# Mutational analysis of a minibinder against ribosomal protein bS6

The target was small ribosomal subunit protein bS6.

Target sequence: MRHYEIILLIHPDQSEQVPAMLERYKGMIAAGGGKVHRVEDWGRRQLAYLINKLSKAHYLCVNIEADQAVMAELEHAFKFNDAVLRHLTVHKKKAVTGPSAMMKTVEREEFRKASQAGNQTTAPAASPADHAAAPASADRS

Starting binder sequence: NEFEKFKKKFEKEAKKFIKEFRKNLKLDDFEIFTAFIIMLMENDEYDEEYKDEMMEIFLEVLEKQ

The predicted pose of the binder on its target:
């Protein structure tokens, strides 16, 4: 059993299917004797650059405990689910249960919107107006 | 060892990357992090151990700065 953090970029038109997808993945994890420690839904977000010609994606961050067999099943499921645009799996040293830095940003935005409900102020998510190039570390080898 | 040397070098690069993106592109932390994770998703140069540590270091630097 190892601890993993999985970040999924889901097609933005499939946001309504996210709960069903999560339940399927949780079922796969539990059936293999694993555990889900944290599920964070970061919502639909503007991408810094186009992915598969899309300008937005629905972000999920899931922290689990699973063996290699379960991880192989999950990665296969991600690869063959057309709604999953990208996935990233990283190992963690221990179970992660507290909110991520990104989820703190999401929660701050939601709190700000709630506080402004009586004072309508439309502030779009930050747009990288001059973001013409991918962040490059050309000499990083 | 080379892995420890890499971690120190990457920490310095992450600080520079985050500072430049905040200052020059006016990106928020979410935009900066998502650009980084997409780069990791698309880059084949680093093995699993390196990517794991790069993620941890990047998040620590992003949160402190």
């Amino acid at each position: 059993m190892r601890h993993y953090e999985i970040i999924l970029l889901i097609h933005p038109d499939q946001s309504e299917q996210v709960p069903a997808m999560l339940e399927r993945y949780k079922g796969m994890i539990a059936a293999g004797g694993g555990k889900v420690h944290r599920v964070e839904d970061w919502g639909r977000r503007q991408l810094a650059y186009l992915i598969n010609k899309l300008s937005k994606a629905h972000y999920l961050c899931v922290n689990i405990e699973a063996d290699q067999a379960v991880m192989a099943e999950l990665e296969h499921a991600f690869k063959f689910n057309d709604a999953v645009l990208r996935h990233l799996t990283v190992h963690k040293k221990k179970a992660v249960t507290g909110p991520s830095a990104m989820m703190k940003t999401v929660e701050r935005e939601e709190f700000r919107k709630a506080s402004q409900a009586g004072n309508q102020t439309t502030a779009p998510a930050a747009s990288p107006a001059d973001h013409a190039a991918a962040p490059a570390s050309a000499d990083r080898s | 060892n080379e892995f420890e040397k890499f971690k120190k070098k990457f920490e310095k690069e992450a600080k520079k990357f985050i500072k430049e993106f905040r200052k020059n592109l006016k990106l928020d932390d979410f935009e900066i992090f998502t650009a980084f994770i997409i780069m990791l998703m698309e880059n084949d140069e680093y093995d699993e151990e390196y990517k794991d540590e790069m993620m941890e270091i990047f998040l620590e630097v992003l949160e402190k700065q």

All structures and binding effects described here, however plausible, were predicted rather than measured.

## Trial 1

Phe33Glu + Glu42Pro decreased predicted affinity relative to the template (the best design so far, initially the starting binder). Binder Phe33 had packed against target Ile7, Trp42 and Met102, while Glu42 had hydrogen-bonded to target Tyr49 and formed a salt bridge with Arg86. The variant could not be placed reliably, but burying a charge or putting proline in helix 2 could each have been costly.

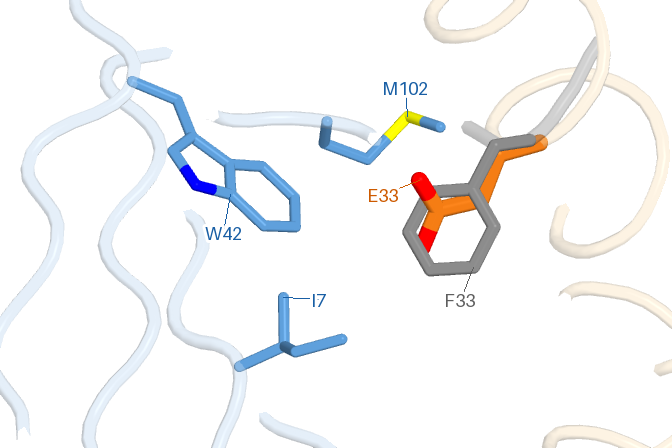
Phe33Glu overlaid on the template pose, with the old side chain gray, the new one orange, and target Ile7, Trp42 and Met102 blue. These views use one predicted model apiece and draw its polar contacts as dashes; the text counts only contacts that most of the models share.

## Trial 2

With Phe21Val + Phe30Glu, predicted affinity decreased. Binder Phe21 had made no stable target contact, whereas Phe30 had rested against target Trp42, Arg45 and Met102. The new contacts were uncertain, although glutamate probably suited this largely nonpolar patch poorly.

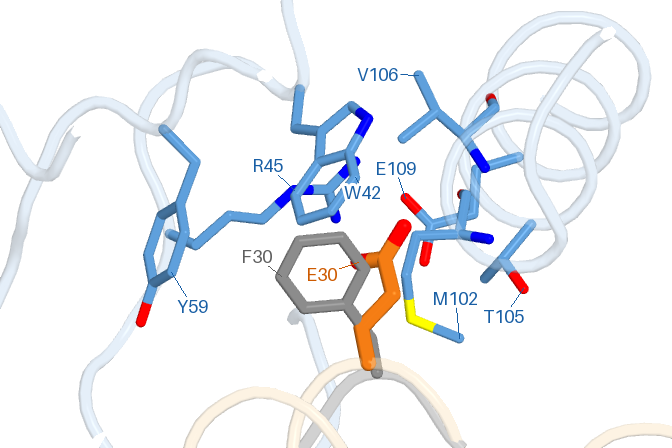
Phe30Glu overlaid on the template pose, near target Trp42, Arg45 and Met102.

## Trial 3

Glu48Phe + Met55Arg, both in helix 3, lowered predicted affinity. Binder Glu48 had hydrogen-bonded to target His91, and Met55 had covered target Val90. No dependable pose emerged; reversing the polarity of both side chains may have mismatched both partners.

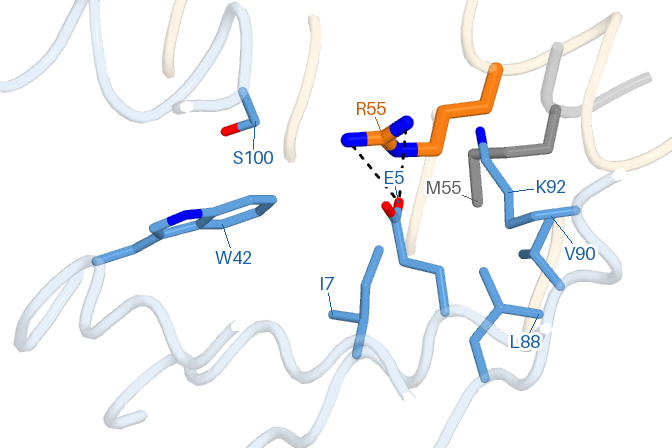
Met55Arg beside target Leu88, Val90 and Lys92.

## Trial 4

Introducing Glu31Trp + Thr34Glu into helix 2 decreased predicted affinity and left the binding mode unresolved. Binder Glu31 had lacked a consistent partner, but Thr34 had touched target Tyr59, where a longer, charged side chain may have fitted badly.

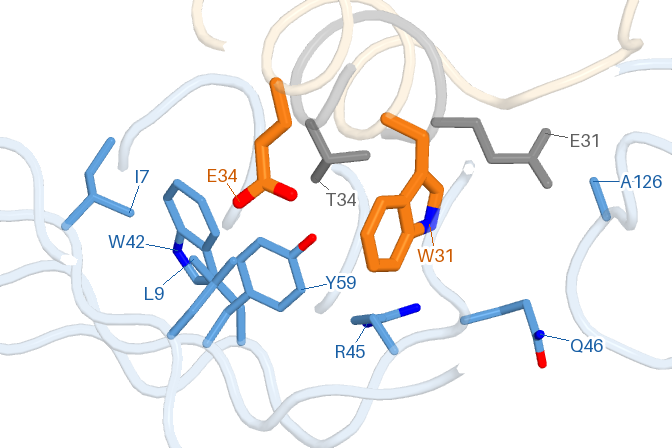
Glu31Trp + Thr34Glu overlaid on the template pose, near target Arg45, Gln46 and Tyr59.

## Trial 5

Asp52Ile + Glu63Lys reduced predicted affinity. Binder Asp52 had formed hydrogen bonds with target His91, including its backbone, and Glu63 had lain against target Ala101. The variant's placement was uncertain, but an isoleucine side chain cannot hydrogen-bond, which may have contributed.

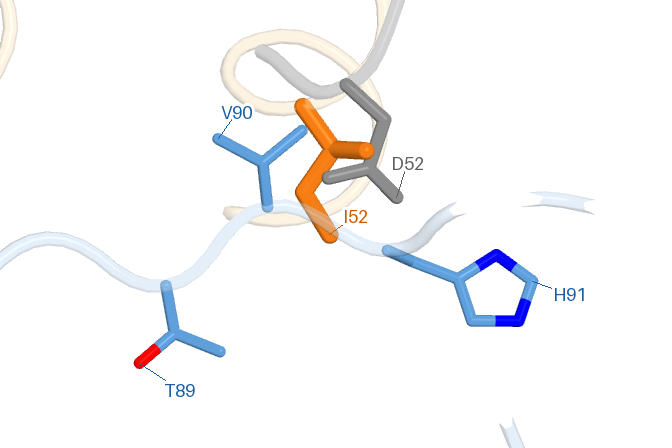
Asp52Ile beside target Thr89, Val90 and His91.

## Trial 6

For Phe17Pro + Leu27Glu, predicted affinity decreased. Neither binder residue had steadily engaged the target, and no reliable complex was obtained, so contacts did not explain the result. Proline may have destabilized helix 1.

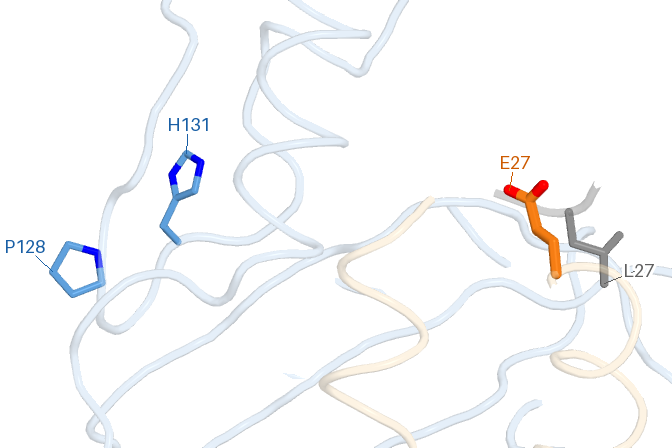
Leu27Glu with target Pro128 and His131.

## Trial 7

Glu45Met + Met55His produced a decrease in predicted affinity. Binder Glu45, in a loop, had no regular target partner. The pose was uncertain, but polar, rigid histidine may have replaced methionine poorly against target Val90.

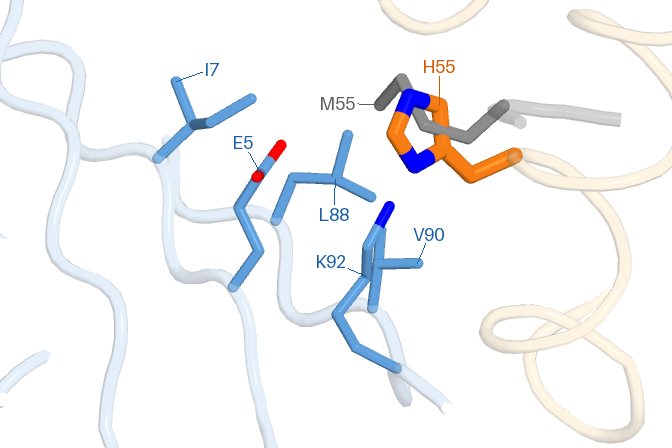
Met55His near target Leu88, Val90 and Lys92.

## Trial 8

After Phe30Ile + Glu42Asn, predicted affinity fell. The binder lost both the ring that had met target Trp42 and the charge that had paired with target Arg86. Either loss could have mattered, and the replacements' contacts could not be assigned.

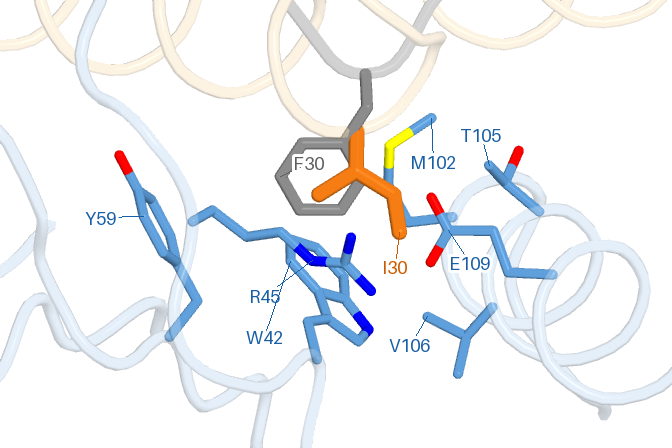
Phe30Ile near target Trp42, Arg45 and Met102.

## Trial 9

Ile37Trp + Leu40Ile left predicted affinity essentially unchanged, and the template was kept. Binder Ile37 had contacted target Ile7, whereas tryptophan also reached Leu9, Arg86, His87 and Leu88. Binder position 40, however, lost target Leu88. The pose shifted, bringing binder Phe30 onto target Val106 but separating binder Phe33 from target Trp42, among other changes. Gains and losses apparently cancelled.

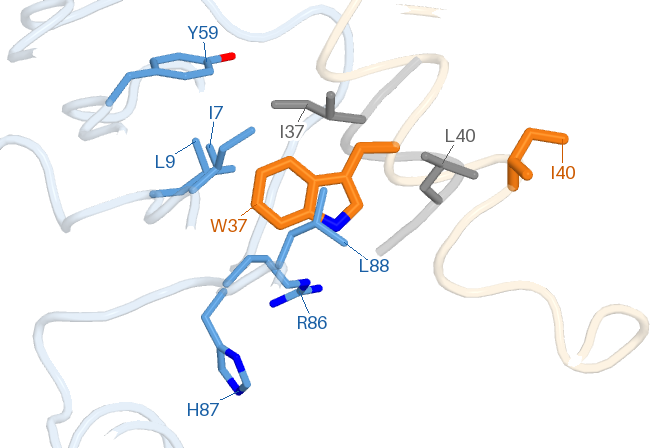
Ile37Trp + Leu40Ile with target Ile7, Leu9, Arg86 and Leu88.

## Trial 10

Phe17Ile + Phe30Tyr decreased predicted affinity and gave no trustworthy pose. The added hydroxyl may have been unfavorable near target Trp42 and Met102, or the change at binder position 17 may have disturbed the fold.

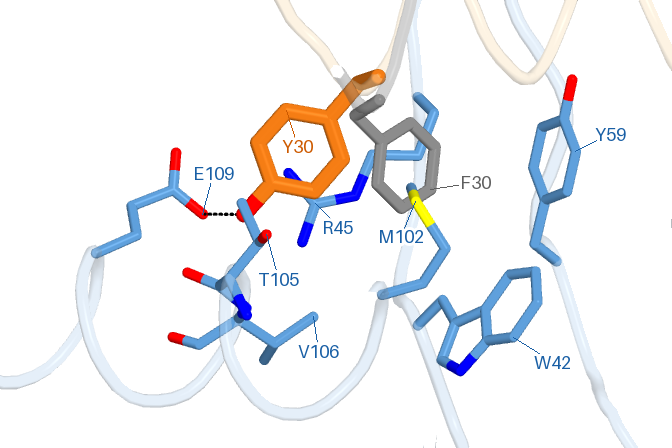
Phe30Tyr near target Trp42, Arg45 and Met102.

## Trial 11

Combining Phe30Arg + Asp52Glu lowered predicted affinity. Although the new geometry was unresolved, arginine might have been repelled by target Arg45, and the longer glutamate might have misaligned the hydrogen bonds to target His91.

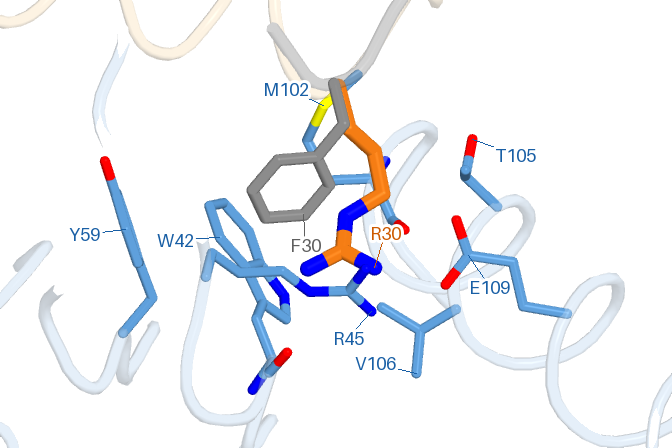
Phe30Arg overlaid on the template pose, beside target Trp42, Arg45 and Met102.

## Trial 12

With Glu45Trp + Glu63Leu, predicted affinity stayed about the same, and neither mutation was retained. The complex was not modelled with confidence, but the outcome suggested that neither binder glutamate was essential, despite the earlier contact of Glu63 with target Ala101.

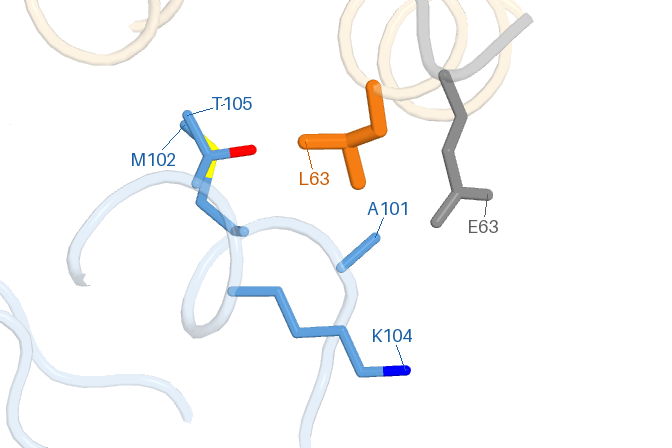
Glu63Leu near target Ala101 and Lys104.

## Trial 13

Phe30Leu + Asp52Pro led to decreased predicted affinity, without a well-defined pose. Leucine kept the hydrophobicity but not the flat ring that had faced target Trp42. Proline removed the side chain that had bonded to target His91 and may have distorted binder helix 3.

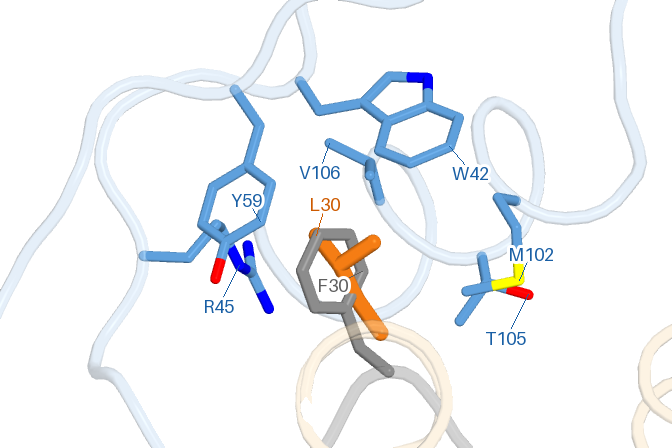
Phe30Leu beside target Trp42, Arg45 and Met102.

## Trial 14

Phe30Tyr + Glu63Asp decreased predicted affinity, so the starting binder remained the template. The new contacts were uncertain. Tyr30 had now fared poorly with two different partner mutations, suggesting, without proving, that the patch around target Trp42 disfavored its hydroxyl.

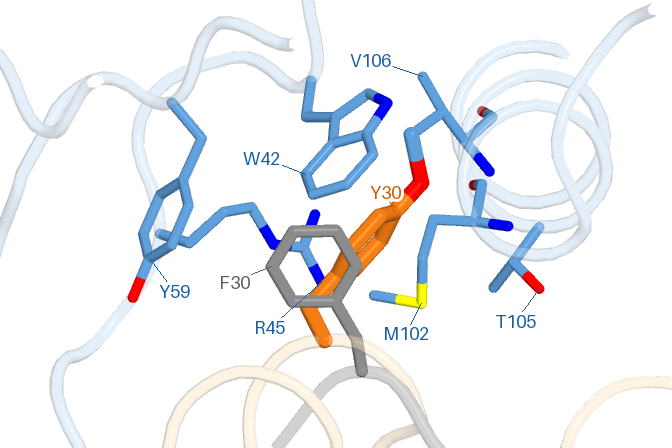
Phe30Tyr with target Trp42, Arg45 and Met102.

## Trial 15

Met41Ile + Glu56Asp greatly increased predicted affinity, and the variant became the template. Binder Met41 had contacted target Ile7, Leu9, Arg86, His87 and Leu88; the shorter, branched isoleucine kept only His87 and Leu88. Binder Glu56 had merely grazed target Lys93, whereas Asp56 formed a salt bridge with target Lys92.

The binder also moved, bringing its Leu27 and Glu31 onto target Ala48 and its Phe30 onto target Val106, while its Glu42 lost the bonds to target Tyr49 and Arg86. The new charge pair, the altered seating or both may have produced the gain.

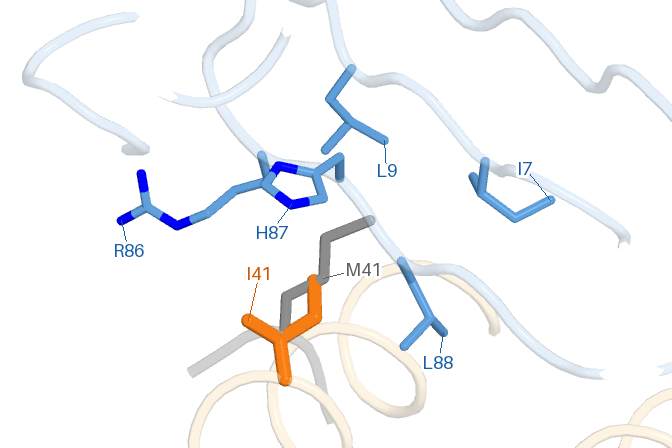
Met41Ile with target Ile7, Leu9, Arg86, His87 and Leu88.

## Trial 16

Adding Leu25Lys + Ile38Met increased predicted affinity, and both were carried forward. Binder position 25 had no stable target contact before or after. Binder Met38 kept the contacts of isoleucine with target Ile51 and Arg86 and added Tyr49, plausibly through its longer, flexible side chain. Binder Glu31 and Thr34 gained target Gln46 and Leu47, respectively, while binder Leu27 left target Ala48. Neither mutation was tested alone.

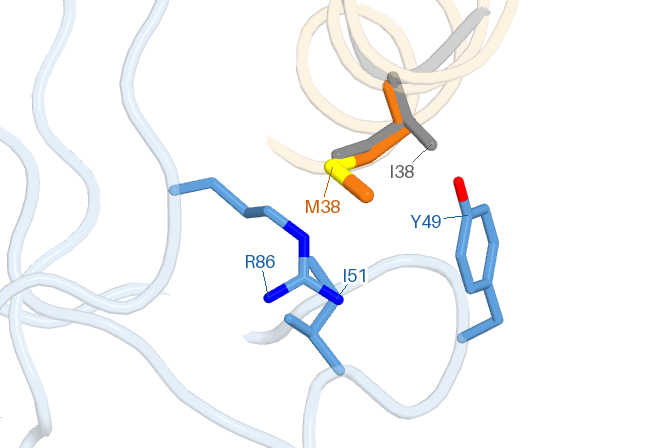
Ile38Met beside target Tyr49, Ile51 and Arg86.

## Trial 17

With Glu31Gln + Asp52Ser, predicted affinity increased, giving a new template. Binder Glu31 had lain against target Gln46 and Ala48; glutamine instead contacted Leu47 and Ala48 and hydrogen-bonded to the Leu47 backbone. Its amide, which can both donate and accept hydrogen bonds, may have suited this loop better.

Of the contacts of binder Asp52 with target Val90 and His91, serine kept only the hydrogen bond to the His91 backbone. As the pose shifted, binder Leu27 regained target Ala48, while binder Thr34 and Met55 lost target Leu47 and Leu88, respectively. The two mutations' contributions could not be separated.

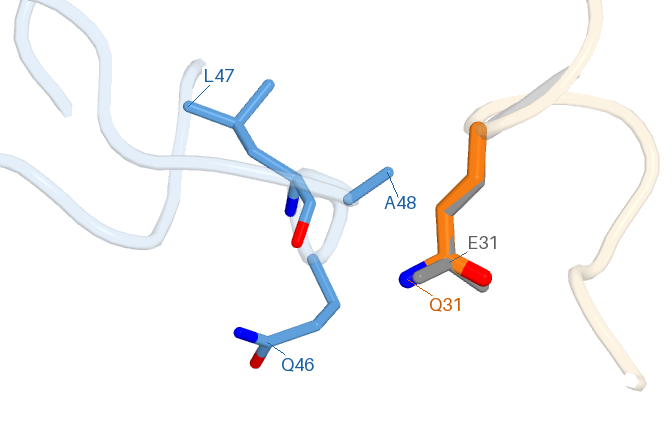
Glu31Gln near target Gln46, Leu47 and Ala48, with the previous binder overlaid on the new pose.

## Final design and predicted preferences

The best design carried Leu25Lys + Glu31Gln + Ile38Met + Met41Ile + Asp52Ser + Glu56Asp. It had a confidently modelled interface and far higher predicted affinity than the starting binder.

Final binder sequence: NEFEKFKKKFEKEAKKFIKEFRKNKKLDDFQIFTAFIMMLIENDEYDEEYKSEMMDIFLEVLEKQ

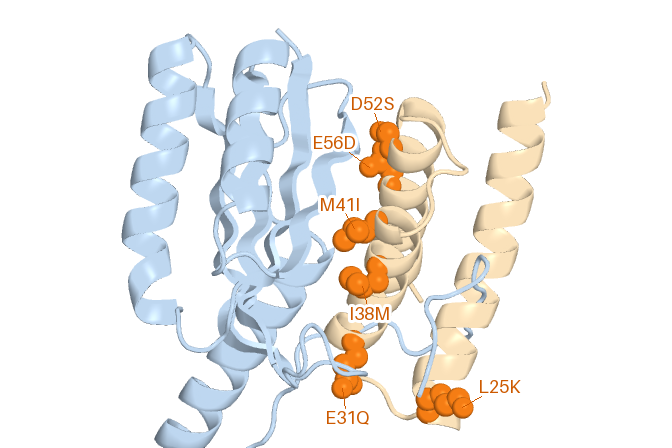
The final complex, with the target pale blue, the binder pale orange and the mutated side chains as orange spheres.

The predictions favored a hydrophobic face on binder helix 2, with Phe30 and Phe33 against target Trp42 and Met102, and aliphatic residues at positions 37, 40 and 41 around target Leu88. Compact Ile41 and flexible Met38, the latter reaching target Tyr49, each accompanied a gain, whereas the pair that added bulk at position 37 brought none. On binder helix 3, nonpolar Met55 covered target Val90, and binder Leu59 and Leu62 met target Met102.

Around this core, the predictions favored neutral hydrogen-bonding side chains, Gln31 and Ser52, facing the target backbone at Leu47 and His91. Acidic binder residues 48, 53, 56 and 63 paired with target Arg2, Lys93, Lys92 and Lys104, respectively.

Although all the evidence came from paired mutations, the predictions disfavored replacing binder Phe30, introducing charge at positions 33 or 34, making position 55 polar, and placing proline within a helix.